The target is bleomycin resistance protein: MDEHLAPVLRVADADASARWYERLGFVKHWEHRFAPGMPRYVGIARGGMHLHLSEHTGDARPGTLVYLCVRDVDAMAAACGIGEIDDMEWGRDFEVTDPDGNRLRVGTPKTAVTN

The starting binder is a nanobody, numbered sequentially rather than by an antibody scheme: EVQLVESGGGLVQPGGSLRLSCAASGRITSINALAWYRQAPGKGRELVAGILGDYLTRYADSVKGRFTISRDNAKNTLYLQMNSLRPEDTAVYYCVAYQLRITETGEYTSSGDEYWGQGTLVTVSS

Co-folded model of the target and the binder:
Amino acid sequence: MDEHLAPVLRVADADASARWYERLGFVKHWEHRFAPGMPRYVGIARGGMHLHLSEHTGDARPGTLVYLCVRDVDAMAAACGIGEIDDMEWGRDFEVTDPDGNRLRVGTPKTAVTN
Amino acid sequence: EVQLVESGGGLVQPGGSLRLSCAASGRITSINALAWYRQAPGKGRELVAGILGDYLTRYADSVKGRFTISRDNAKNTLYLQMNSLRPEDTAVYYCVAYQLRITETGEYTSSGDEYWGQGTLVTVSS
């Protein structure tokens, strides 16, 4: 299997959050609930980028910040309705906040300059 | 398929302890969660404890602080340590495994199979 990192984000409604993350290109891969009415735990992914969405109290801390390195930050900004991208020497990025206060920074690094 | 076999039930006095075991076998590589349910005579089945991966545990309020769920992945075995048992804990206890289905693209789905053991009887009585 390919090793990967999956930050766990605290959310109130994992179905609603999974739909919100579609704007960032994430697709729901799986979910788990022990019984009807109990908190959900959901896995979402975009290629090699993985996130978990947890409704469980005492699991993930609220208000997590995650940085996503992507190939085309302009396409993702457009999908999120973002009009301005921060343009810095090392890359271009923007930030969005999900419905639960988790912050996603999304950026594309600039190619190093050679002499 | 997944097969689950429970053991460790029996008769115990109030305040006593038991440890239930559930041995899992078969196609177990895609199981991401396990649980214990119980069913008292004349009642519906209720969740007692669950474990997702090796890290997220959940307990019914009636058993918090008395029961501990754990798993041993090397032995493919789920445990329920039951302490300070009460007459109202009398029930048939079932082991449950949750297996995610893998799609043709290698993605798991949200609706996987549930596998249930045959149950083991726990009687708490003077």

All structures and outcomes here are computed predictions, unverified by measurement.

Glu107Gln + Ser110Arg: good idea or bad idea for binding? Bad idea; predicted binding drops. In the binder's CDR3 loop, Glu107 only grazes target His29, while Ser110 rests against target Glu31. Arginine might seem a natural partner for that glutamate, but the variant has no reliable pose to show whether they pair.

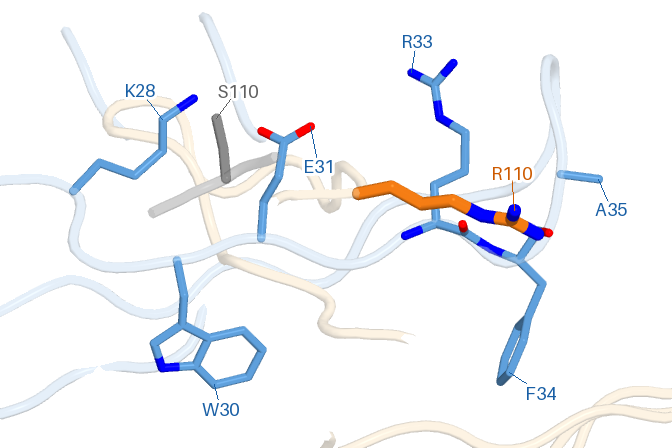
Ser110Arg overlaid on the earlier pose, with the old side chain gray, the new one orange, and target residues, including Trp30, Glu31 and Arg33, blue. These views use one predicted model apiece and draw its polar contacts as dashes; the text counts only contacts that most of the models share.

Does Ala33Glu + Thr109Leu raise binding? It doesn't; it is predicted to lower it. Ala33 in CDR1 sits against target His32, and Thr109 in CDR3 shares a backbone hydrogen bond with target His29. The new contacts are uncertain, though glutamate may be too large or too charged for alanine's spot.

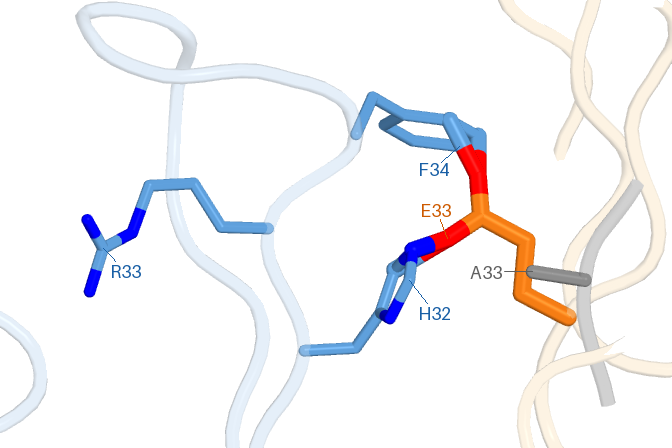
Ala33Glu beside target His32, Arg33 and Phe34.

What would you expect from Gly50Tyr + Ser110Asn? Expect weaker binding. Gly50 in CDR2 lies just within reach of target Phe34, so a tyrosine ring could crowd that area. But the serine against target Glu31 changes too, and without a dependable pose neither substitution can take the blame.

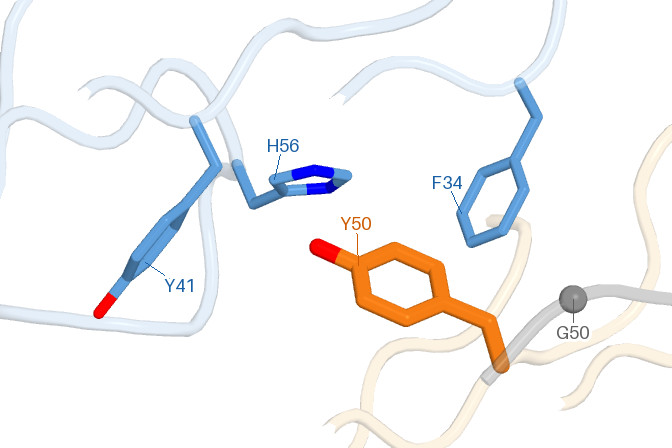
Gly50Tyr with target Phe34, Tyr41 and His56.

Will the target be bound less tightly after Gly50Met alone? Yes, less tightly, the model predicts. Glycine's light touch on target Phe34 gives way to an uncertain binding arrangement. Since tyrosine and methionine both appear in losing variants, position 50 plausibly lacks room for a large side chain.

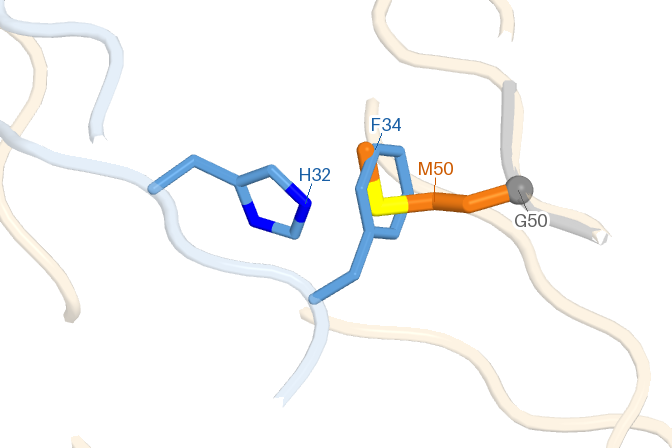
Gly50Met overlaid on the earlier pose, near target His32 and Phe34.

Does the Tyr98Val variant show enhanced affinity over the incumbent, still the starting design? No, its computed affinity is diminished. Tyr98 in CDR3 lies against target His32 and Phe34 and hydrogen-bonds to the latter's backbone. The variant cannot be placed reliably, but valine may be too short to reach those rings.

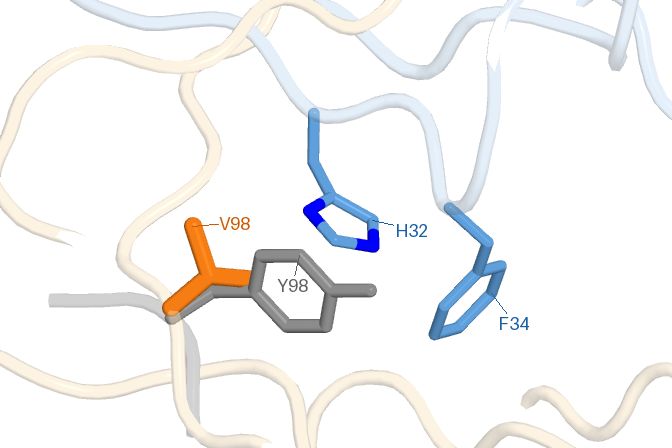
Tyr98Val overlaid on the earlier pose, with target His32 and Phe34.

Would Ala33Glu + Glu107Leu strengthen the binder's grip? No, it weakens the modelled grip. Ala33 originally meets target His32 and Glu107 skims target His29; where their replacements sit is unclear. A second loss with Glu33 makes it a suspect, though it never appears alone.

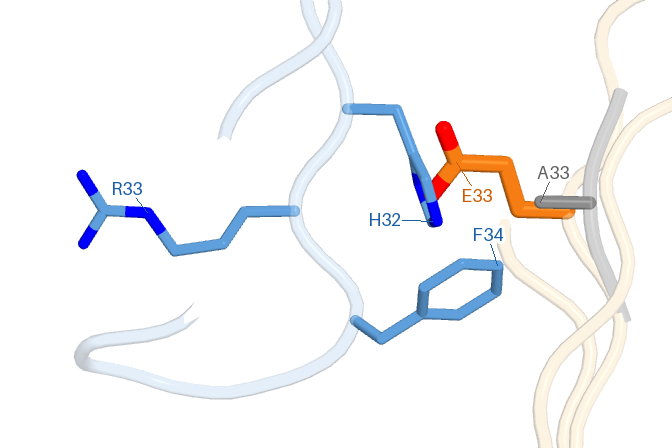
Ala33Glu overlaid on the earlier pose, beside target His32, Arg33 and Phe34.

Is Leu34Gln + Arg58Met + Tyr108Met + Ser110Lys a good idea or a bad one? A bad one; predicted binding falls. In the incumbent, Leu34 in CDR1 brushes target Phe34, and Arg58 in CDR2 lies along target Phe34, Met38 and Pro39. Tyr108 leans on target Trp30 and bonds backbone to backbone with His29, while Ser110 meets target Glu31. With no trustworthy pose for the variant, the cause stays open.

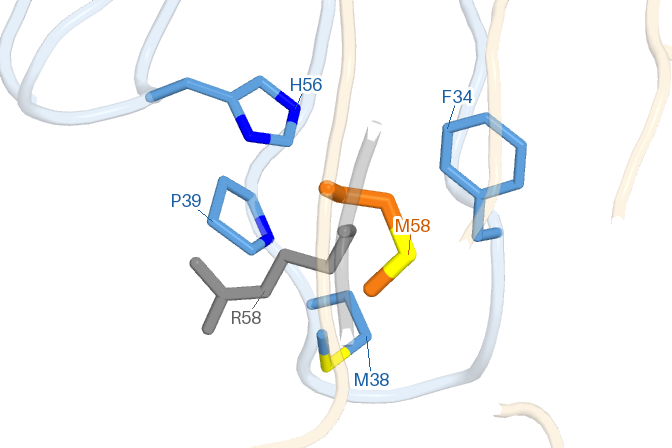
Arg58Met among target Phe34, Met38, Pro39 and His56.

Can Glu107Lys + Ser110Arg raise binding? No, it lowers computed binding. Two positive side chains replace residues that sit by target His29 and Glu31, and no clear pose emerges. Every variant that enlarges Ser110 has lost, hinting that a small residue suits it, although other substitutions always come along.

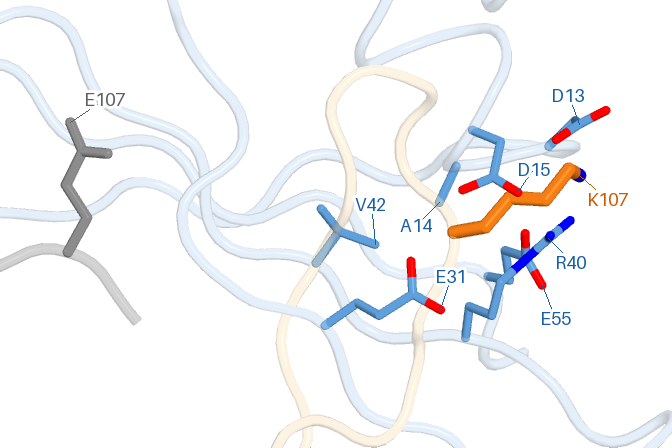
Glu107Lys overlaid on the earlier pose, with target residues including Asp13, Asp15, Glu31 and Glu55.

What should you expect if the binder takes Asn32Glu + Ala35Asn + Leu52Asp + Tyr98Arg? Expect weaker binding. In CDR1, Asn32 and Ala35 lightly touch target Trp30 and Phe34, respectively. Leu52 in CDR2 nestles against target His32 and Tyr41, and Tyr98 against target His32 and Phe34. The new contacts are unresolved, but charged groups are probably poor substitutes on this aromatic surface.

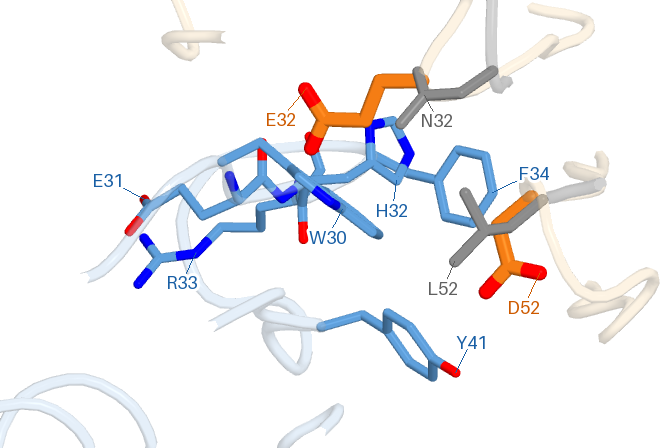
Leu52Asp and Asn32Glu overlaid on the earlier pose, near target Trp30, His32, Phe34 and Tyr41.

Will the target be held less tightly after Arg58Asp + Ile102Asp? No, more tightly by prediction, and this variant becomes the incumbent. Asp58 keeps arginine's contacts with target Phe34 and Met38, gives up Pro39 and adds a hydrogen bond to His56. In CDR3, where Ile102 had no steady partner, Asp102 hydrogen-bonds to target His29 and touches Trp30. Both carboxylates thus find a histidine, which may explain their joint gain.

Elsewhere, Leu47 gains contact with target Ala35, Leu100 reaches target His32, and Leu52 shifts from target His32 to Phe34. The binder's Tyr98 and Tyr108 lose their original hydrogen bonds to the target backbone.

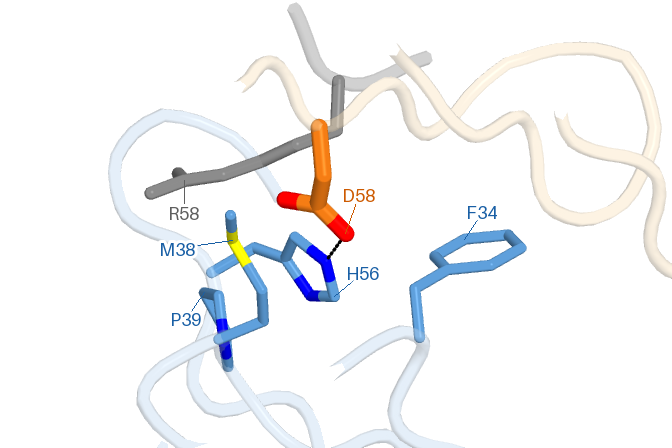
Arg58Asp with target Phe34, Met38, Pro39 and His56.

Does Leu100Ile enhance affinity over this new incumbent? Yes, predicted affinity is enhanced, and the substitution is kept. Both side chains sit against target Trp30 and His32 from CDR3, so the contacts don't explain the gain. Isoleucine branches closer to the backbone and may simply fit better.

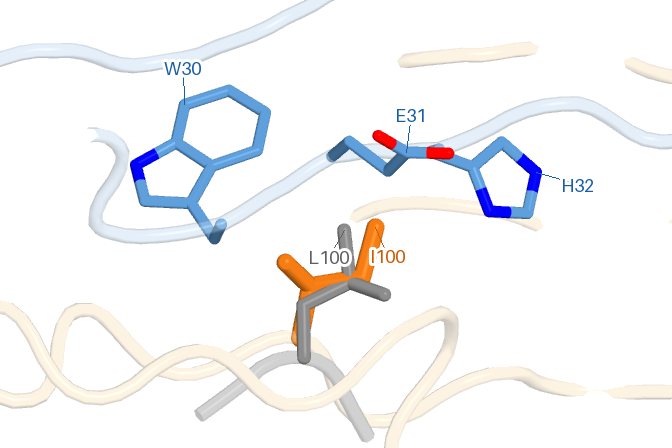
Leu100Ile beside target Trp30, Glu31 and His32.

Would Thr103Ser + Gly106Asp tighten the grip? Yes, it strengthens modelled binding, and both substitutions carry forward. These CDR3 positions previously only skimmed the target around His29. Now Ser103 forms a backbone-to-backbone hydrogen bond with that histidine, while Asp106 hydrogen-bonds to it and rests on target Val27. The binder's Thr105 adds a backbone hydrogen bond to the same histidine, suggesting a loop better seated against this strand.

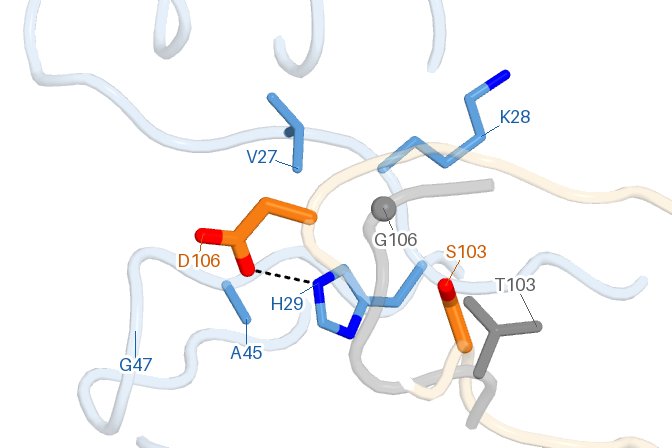
Gly106Asp and Thr103Ser near target Val27, Lys28 and His29.

Leu56Pro + Asp58Asn + Ser103Gly + Tyr108Phe: good idea or bad? Bad; predicted binding drops sharply. In the incumbent, Leu56 in CDR2 contacts target Tyr41, His56 and Asp59, while Asp58 and Ser103 hydrogen-bond to target His56 and His29, respectively. Tyr108 now lies along target Lys28 through Glu31. The variant has no credible pose. Proline could distort CDR2, asparagine removes a charge, glycine could loosen CDR3 and phenylalanine drops a hydroxyl, but their effects cannot be separated.

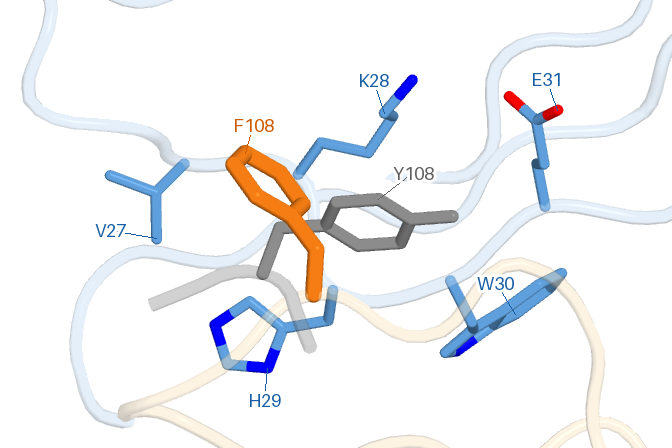
Tyr108Phe alongside target Val27 through Glu31.

What would you expect of Tyr98Ile + Thr105Asp + Asp106Ser + Tyr108Val? Expect roughly unchanged binding, so the incumbent stays. Ile98 keeps target Phe34 but loses His32. Positions 105 and 106 give up their hydrogen bonds to target His29, and Val108 only grazes target Lys28 and Glu31. The contacts alone would suggest a loss, so some of them may be dispensable.

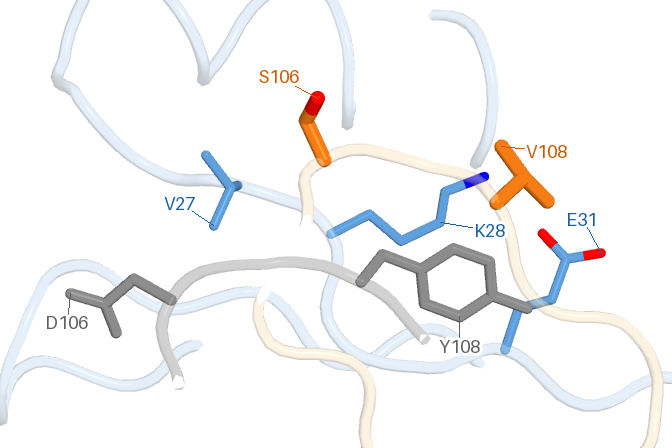
Tyr108Val and Asp106Ser near target Val27, Lys28 and Glu31, with the old binder overlaid on the new pose.

Will the target be bound less tightly after Leu34Met + Gly53Phe + Glu107Ser + Tyr108Asn? No, more tightly in the model, and all four are kept. Gly53 in CDR2 had no lasting contact, whereas Phe53 meets target Tyr41, one aromatic side chain against another. Met34, like the leucine before it, only brushes target Phe34, and the binder's Ile31 gains contact with target Trp30. Ser107 and Asn108 disengage, and Thr105 and Asp106 lose their hydrogen bonds to target His29. The new hydrophobic contacts may outweigh those losses, though no substitution is isolated.

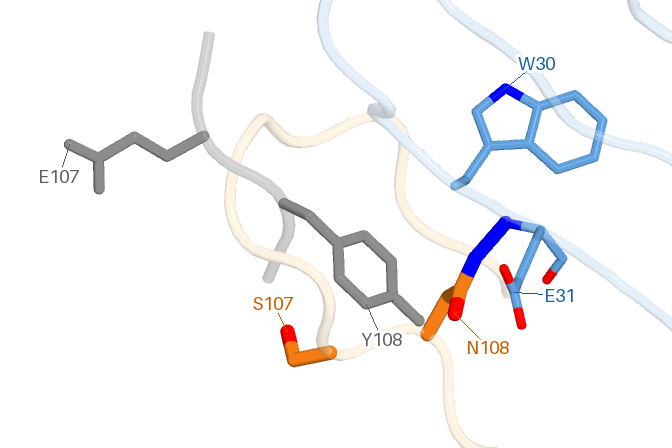
Tyr108Asn and Glu107Ser with target Trp30 and Glu31, the old binder overlaid on the new pose.

That variant is the best overall, predicted to bind far better than the start, with moderate confidence in its modelled interface: EVQLVESGGGLVQPGGSLRLSCAASGRITSINAMAWYRQAPGKGRELVAGILFDYLTDYADSVKGRFTISRDNAKNTLYLQMNSLRPEDTAVYYCVAYQIRDSETDSNTSSGDEYWGQGTLVTVSS

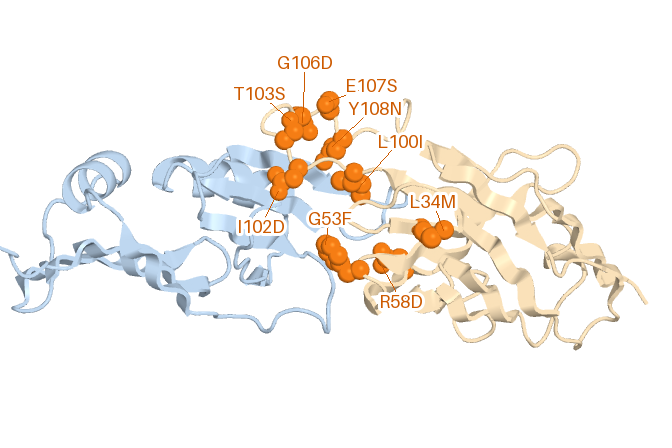
The final complex, with the target pale blue, the binder pale orange and side chains that differ from the start as orange spheres.

What does this target want? The predictions favor hydrophobic and aromatic side chains over its Trp30, His32, Phe34 and Tyr41. The binder supplies Ile31, Leu47, Leu52, Phe53, Leu56, Tyr98 and Ile100, with small alanines at 33 and 35. They also favor polar partners for the target's histidines: Asp58 for His56, and Asp102 and the Ser103 backbone for His29. Framework Tyr37 adds a hydrogen bond to the backbone of target Phe34, while contacts from binder positions 105 to 108 appear negotiable.

The clearest things to avoid, by prediction, are bulk at position 50 and valine at 98. Glutamate at 33, charges at 52 and 98, proline at 56 and larger residues at 110 also look unfavorable, though that evidence comes only from combined substitutions.